Scientist: The target is thioredoxin, with this sequence: MEISKHIYLATTEGCEACRIMERILKQVQRDNVYTFSIQVRDYKLLPEFIRVDLVLTDFPTLIFLENNVIKYNVTGTMSAKKLQEIIKDLHFN

The starting binder is a nanobody: EVQLVESGGGLVQAGESLRLSCAASGSFASDYNIGWYRQPPGKQREGVAAIRSRGDTAYAESVKGRFAISKANAKNTVYLQMNSLRPEDTAVYYCKVRQFRSVYWGQGTQVTVSS

Co-folded model of the target and the binder:
């Protein structure tokens, strides 16, 4: 079965908050049975359809996709607990 | 709730210019994206250009340097200035708003570019 749900973490060079959020994102995926993939990317390397839709200027930004449709995005760091709440609310668990 | 009405489509010759308008109404968050997508004949809908409520813009590579998106803040109207039009720009153009977890689409306006 192909994975239909993806979380991108959009990053930029020299972004310490991006490293923090990457660690939290990977911890949350590691600690559960979620069926989504993680894609950590410098924002310039994101697929064009994402870059054109979201107009990314602030980092880090989490981007939630299902079947190539952007369901939600949020900028900044957050706790693992808050991230899990978002995942549940979007039915990514 | 947001409602979107596109206008400005038509038939033009290659090399000519056209300006699309998207009149947006309803309840807007402080942070939202509004932009243009297009669906060429027999192809999937693709992003063209977008502008964030704060003014930042993004463009598909295929239109960079030819198209310019702008927003009239007082009117909630977004414009797409399309210069140096090519036959491959032929498509139905849709206005789109994204805010929070919601996406709103307009009805579309046809742009046809003849050689």

Numbering runs sequentially along each chain, with no antibody scheme. Where do they meet?

Colleague: Every structure and outcome here is computed, and nothing is measured. The site centres on the target's stretch from Asp53 to Asp58 and its strand from Ile70 to Asn73. The binder's Tyr37, Lys96 and Arg98 surround target Asp53, while its Arg52 and Arg54 reach target Thr57 and Asp58. Each candidate makes swaps in the parent sequence, the best binder so far, and is compared with it.

Scientist: What happens to binding when the binder carries A50P and R54Y?

Colleague: Predicted binding deteriorates sharply. In CDR2, Ala50 only grazes the target, but Arg54 bonds to target Thr57 and Asp58. Neither replacement keeps a steady contact. The binder shifts, and its Asn33 and Arg52 lose their hydrogen bonds to the target's backbone. Proline's rigidity or the missing charge could be responsible.

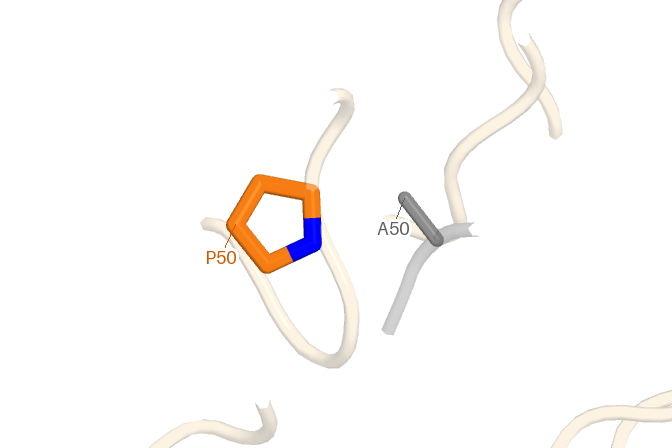
A50P, with the old binder overlaid on the new pose and no target residue near enough to draw; close-ups show old side chains gray, new ones orange and target residues blue. Each close-up shows one of several predicted models, with close polar atoms joined by dashes; the discussion ignores those that don't recur across predictions.

Scientist: What if we go with N33T, D56A, K96T and R98K?

Colleague: Binding is expected to get much weaker, and no reliable pose emerges. In the parent, Asn33 in CDR1 hydrogen-bonds to the backbone of target Asp53 and Leu54, and Asp56 rests on target Thr57. Threonine at 96 in CDR3 gives up a salt bridge to target Asp53, while lysine at 98 keeps the charge but offers fewer hydrogen-bonding options.

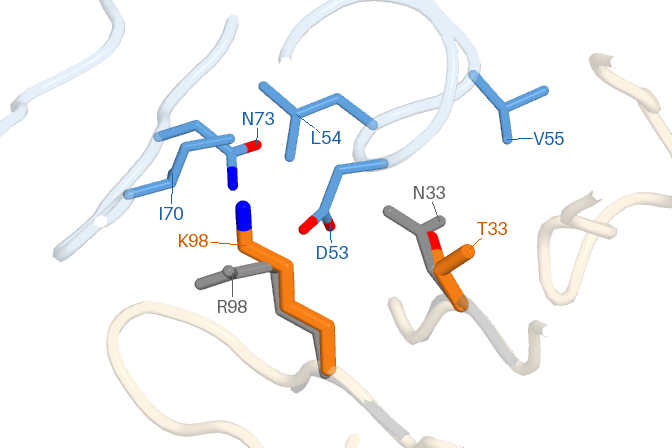
R98K and N33T on the parent's pose, near target Asp53, Leu54 and Ile70.

Scientist: Do R52W and R101Q do anything to binding?

Colleague: Yes, they weaken it greatly in the prediction, leaving the placement uncertain. The binder's Arg52 bonds to the target's Val55 backbone, Thr57 and Asp58, a polar network that bulky tryptophan is unlikely to reproduce. Its Arg101, in CDR3, lies against target Tyr72 and Leu90, and glutamine has less reach.

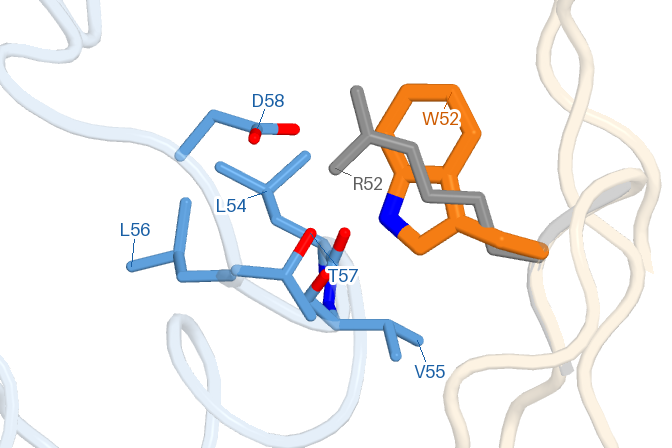
R52W on the parent's pose, near target Val55, Thr57 and Asp58.

Scientist: Which direction does binding move with N33R, D56Y and R101N?

Colleague: Steeply downward, as modelled. The swaps alter the binder's contacts with target Leu54, Thr57 and Tyr72 all at once. With no trustworthy pose, the contacts cannot tell us which change matters.

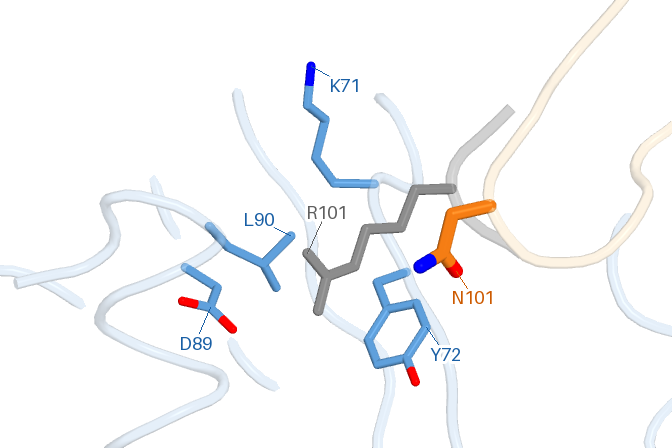
R101N on the parent's pose, near target Tyr72 and Leu90.

Scientist: What happens when the binder carries N33S, A58P, Y59H and R98N?

Colleague: Predicted binding deteriorates badly, with no settled pose. Asparagine cannot replace the binder's Arg98 in a salt bridge to target Asp53, and serine shortens the side chain against target Leu54. Proline might also distort CDR2 where Ala58 touches target Val55. The binder's Tyr59 has little contact to lose.

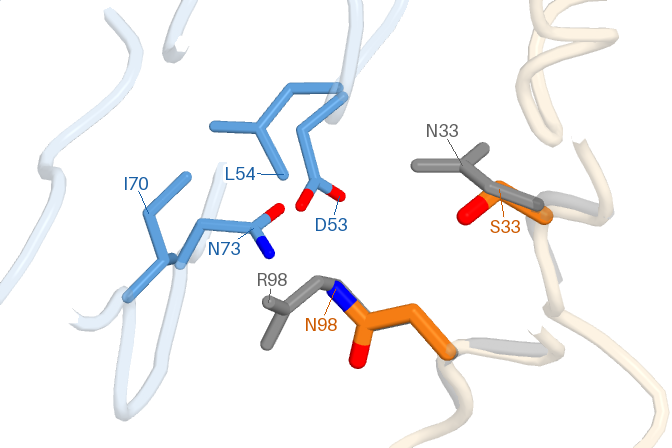
R98N and N33S on the parent's pose, near target Asp53, Leu54 and Ile70.

Scientist: And if we go with A50E, Y59D and R98F?

Colleague: Computed binding gets far weaker, and the binder finds no clear position. Its Ala50 and Tyr59 only brush the target. The swaps add two acids and remove the binder's Arg98 from target Asp53, which plausibly suits this acidic site poorly.

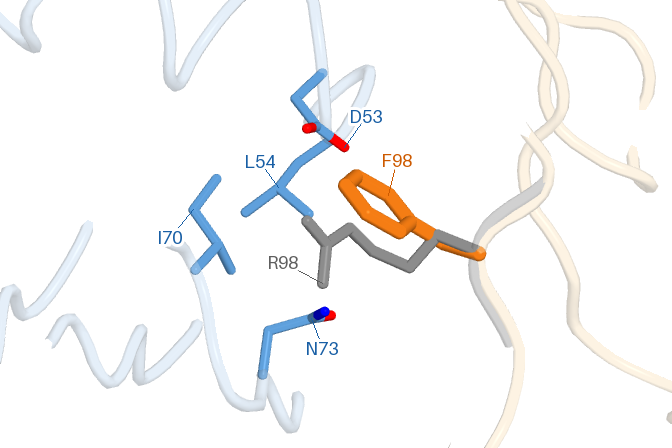
R98F on the parent's pose, near target Asp53 and Ile70.

Scientist: Does pairing R98K with R101W do anything?

Colleague: Yes, it is predicted to weaken binding severely, with no dependable pose. The binder's Arg98 pairs with target Asp53 while hydrogen-bonding to the backbone of target Ile70, and lysine may struggle to do both. Tryptophan could also fit poorly against target Tyr72 and Leu90.

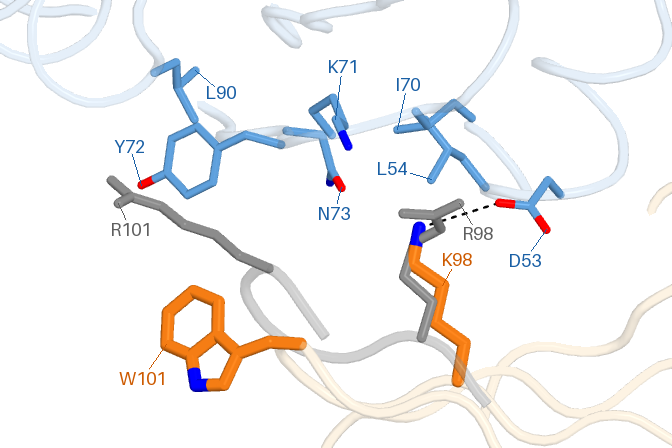
R98K and R101W near target Asp53, Ile70, Tyr72 and Leu90.

Scientist: Which way does binding move with I51V, R54K and K96N?

Colleague: Far downward in the prediction, and the pose is unresolved. The binder's Ile51 hardly meets target Val55, and lysine at 54 retains a charge for target Asp58. I suspect the loss of the binder's Lys96 salt bridge to target Asp53, though that swap is not isolated.

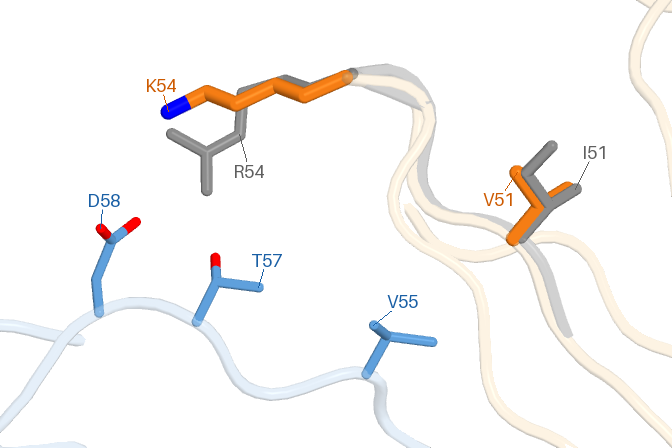
R54K and I51V near target Val55, Thr57 and Asp58.

Scientist: What happens when the binder carries R54L, D56N, T57D and R101Q?

Colleague: Modelled binding deteriorates greatly, without a convincing pose. Leucine cannot make the binder's Arg54 bonds to target Thr57 and Asp58. The other swaps move an acid from binder position 56 to 57, near target Val55, and shorten the side chain against target Tyr72.

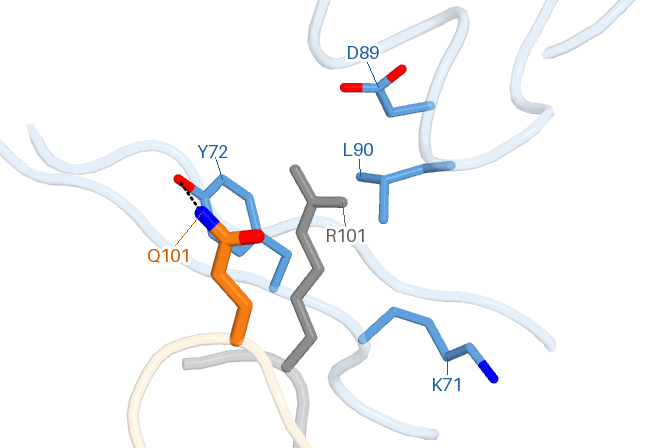
R101Q near target Tyr72 and Leu90.

Scientist: What if we go with R52I and A58F?

Colleague: Binding is expected to get much weaker, and the docking is uncertain. The binder's Arg52 and Ala58 both touch target Val55. Isoleucine has no side-chain donor for that residue's backbone, and phenylalanine may crowd a space that alanine fits.

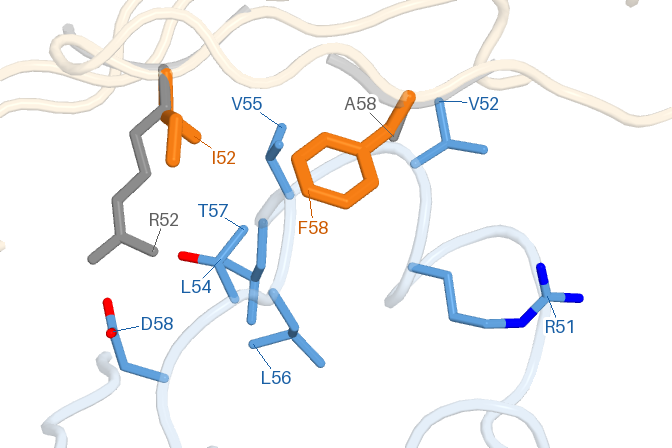
R52I and A58F on the parent's pose, near target Val55, Thr57 and Asp58.

Scientist: Do R54I, K96R and R98F do anything to binding?

Colleague: Yes, predicted binding weakens sharply, with no credible pose. Hydrophobic side chains replace the binder's Arg54 and Arg98, the partners of target Asp58 and Asp53. Keeping a positive charge at 96 apparently cannot compensate.

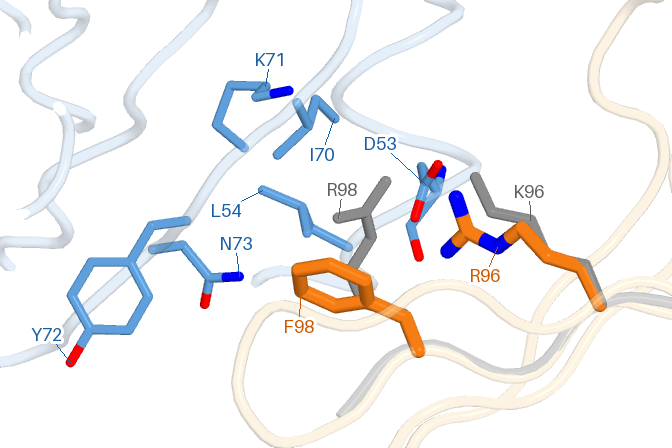
R98F and K96R on the parent's pose, near target Asp53 and Ile70.

Scientist: Which direction does binding move with N33R and D56Y?

Colleague: Upward, in the prediction, so this becomes the parent sequence. The binder's Arg33 keeps the packing and backbone hydrogen bond at target Leu54, though not the bond to the Asp53 backbone. Its Tyr56 rests on target Thr57, as aspartate did. Its Arg52 lets go of target Asp58, and its Arg101 of target Leu90.

The contacts show no obvious gain, but adding a positive charge and removing a negative one may suit the site. The earlier candidate with this pair differs only by R101N, so that swap is unfavorable in that setting.

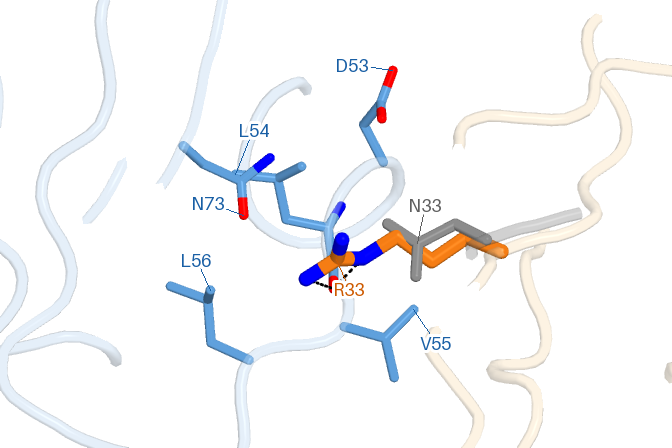
N33R near target Asp53, Leu54 and Val55.

Scientist: What happens when this parent carries R52N, R101N and V103E?

Colleague: Predicted binding improves, and all three swaps carry forward. The binder's Asn52 keeps the packing and backbone bond at target Val55 but drops the bond to target Thr57, which its Arg54 now contacts. Its Asn101 stays against target Tyr72 and adds hydrogen bonds to the backbone and side chain of target Asn73.

Those bonds may outweigh two apparent costs: the binder's Arg98 loses its bond to the target's Ile70 backbone, and its Glu103 brings a like charge near target Asp53, where valine had no steady contact. The effect of R101N seems to depend on the accompanying swaps.

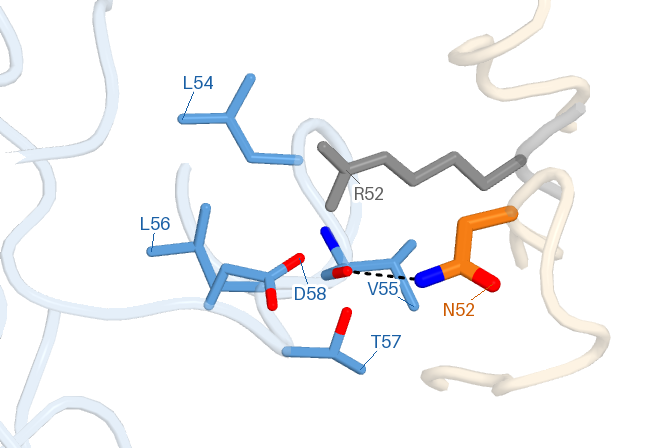
R52N near target Val55, Thr57 and Asp58.

Scientist: What if we go with I51M, S53H, R54K and F100N?

Colleague: Computed binding improves, giving a new parent sequence. The binder's Lys54 keeps the salt bridge to target Asp58, and its Asn52 takes over the hydrogen bond to target Thr57. Its Met51 only skims target Val55, its Arg33 loses packing there, and positions 53 and 100 have no steady contact before or after. The contacts do not clearly explain the gain.

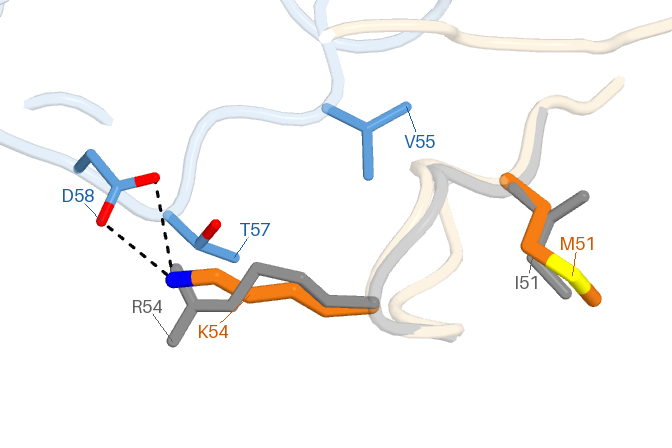
R54K and I51M near target Val55, Thr57 and Asp58.

Scientist: Do M51Q, N52L, Y56Q and T57S do anything to binding?

Colleague: Yes, they greatly weaken predicted binding and leave no firm pose. Leucine resembles the binder's Asn52 in size but cannot make its hydrogen bonds to target Val55 and Thr57. Glutamine also removes the ring resting on target Thr57. Binder positions 51 and 57 have only glancing contacts.

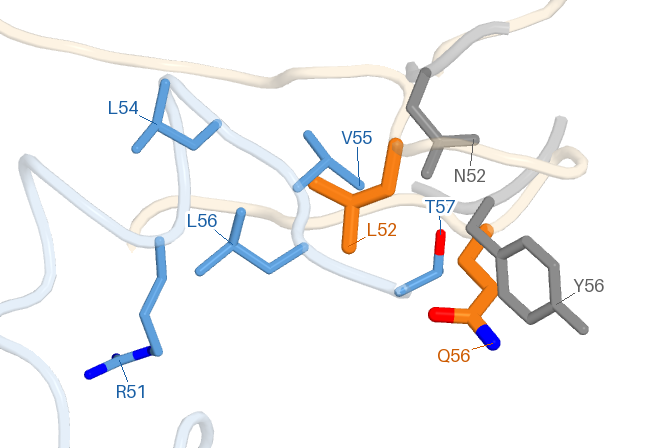
N52L and Y56Q on the parent's pose, near target Val55 and Thr57.

Scientist: Which way does binding move with N52Q, Y56H and N101D?

Colleague: Well downward, as modelled, with the placement in doubt. Glutamine's extra carbon may misplace the amide serving target Val55 and Thr57, and histidine offers that threonine a smaller ring. Aspartate at 101 lacks asparagine's side-chain donor, which could matter at target Asn73.

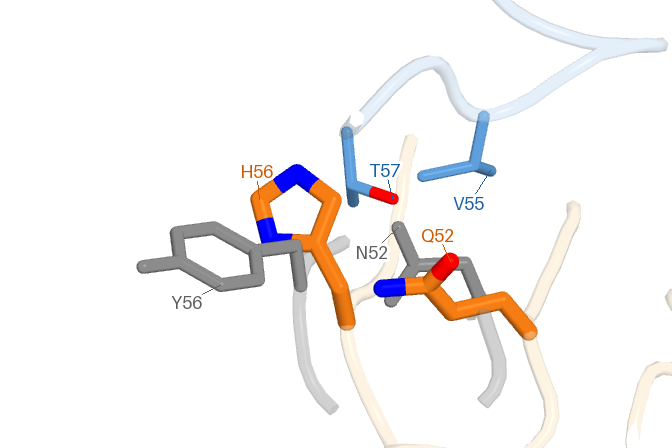
N52Q and Y56H near target Val55 and Thr57.

Scientist: What happens when the binder carries M51K and N52Q?

Colleague: Predicted binding deteriorates heavily, and the binder docks differently. Its Gln52 leaves target Val55 and Thr57, instead bonding to the target's Arg51 backbone and touching its Val52. The binder's Lys51 grazes that same valine. An amide alone may not suffice at 52, although the lysine could also drive the move.

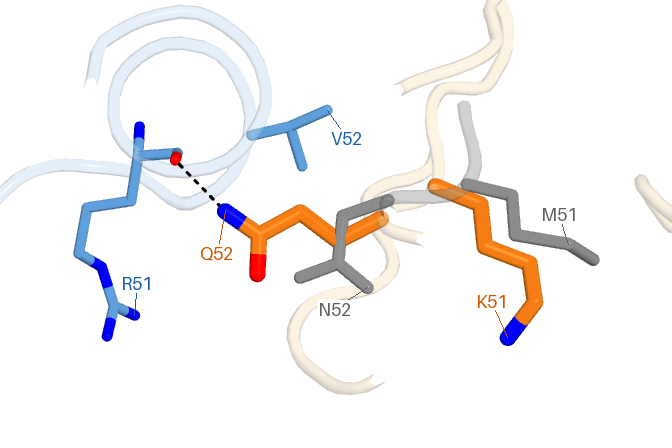
N52Q and M51K near target Arg51 and Val52, with the old binder overlaid on the new pose.

Scientist: And if we go with Y56L, K96R and E103D?

Colleague: Binding is expected to get far weaker. The binder's Leu56 still touches target Thr57, and its Asp103 is clear of target Asp53. But both salt bridges to that aspartate vanish: the binder's Arg96 touches it and bonds to its backbone instead, while its Arg98 turns to target Asn73. The binder's Asn52 and Asn101 each lose a hydrogen bond too, and new packing on target Val52 and Val55 apparently cannot compensate.

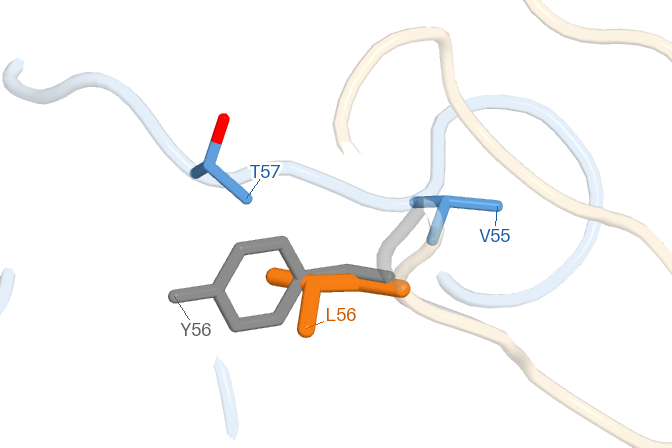
Y56L near target Val55 and Thr57.

Scientist: Do R33T, R98K, N101G and E103D do anything to binding?

Colleague: Yes, modelled binding weakens sharply and the pose shifts. The binder's Thr33 keeps the backbone bond to target Leu54 but loses the packing. Its Lys98 still pairs with target Asp53 but leaves target Ile70. Glycine gives up the contacts with target Tyr72 and Asn73, and the binder's Asp103 makes no steady contact. Keeping the central salt bridge seems insufficient without the surrounding fit.

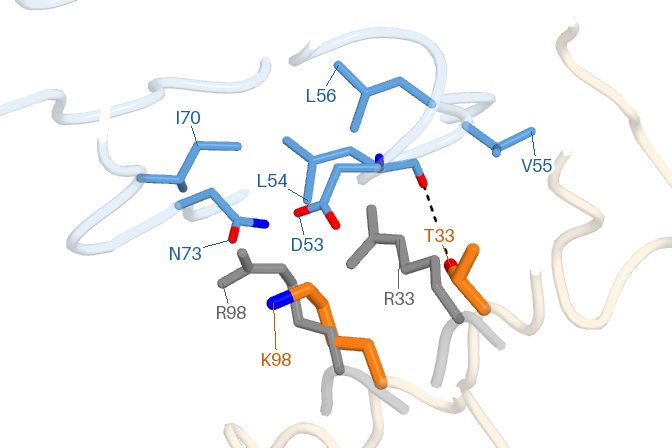
R33T and R98K near target Asp53, Leu54 and Ile70.

Scientist: Which design comes out best overall?

Colleague: The one carrying N33R, I51M, R52N, S53H, R54K, D56Y, F100N, R101N and V103E. It has a confidently modelled interface and far better predicted binding than the start: EVQLVESGGGLVQAGESLRLSCAASGSFASDYRIGWYRQPPGKQREGVAAMNHKGYTAYAESVKGRFAISKANAKNTVYLQMNSLRPEDTAVYYCKVRQNNSEYWGQGTQVTVSS

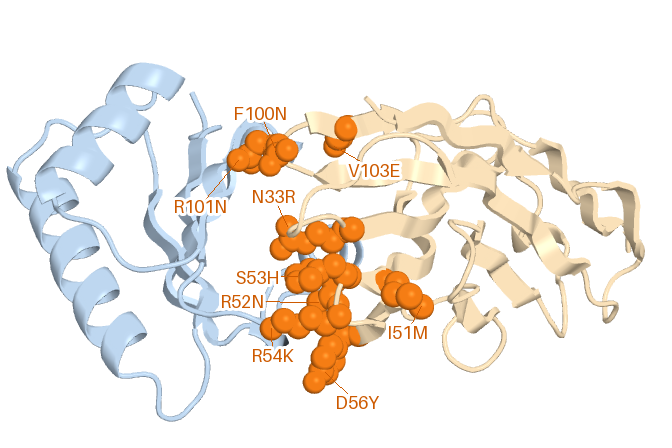
The final complex, with the target pale blue, the binder pale orange and side chains that differ from the start as orange spheres.

Scientist: So what does this target want from a binder?

Colleague: The predictions favor positive partners for its two aspartates: binder Lys96 and Arg98, supported by Tyr37, at target Asp53, and lysine or arginine at binder position 54 for target Asp58. They also favor side chains that both pack and hydrogen-bond: binder Arg33 at target Leu54, Asn52 at target Val55 and Thr57, and, in the right company, Asn101 at target Tyr72 and Asn73. The binder's Tyr56 covers target Thr57, its small Ala58 fits against target Val55, and its Glu61 backbone bonds to target Glu48.

The predictions argue against hydrophobic residues at binder positions 52 and 54, glutamine at 52, prolines in CDR2, and replacing Lys96 or Arg98, even with the same charge. Because the swaps come in groups, these preferences are inferences, best applied to combinations that keep the polar network and its surrounding packing together.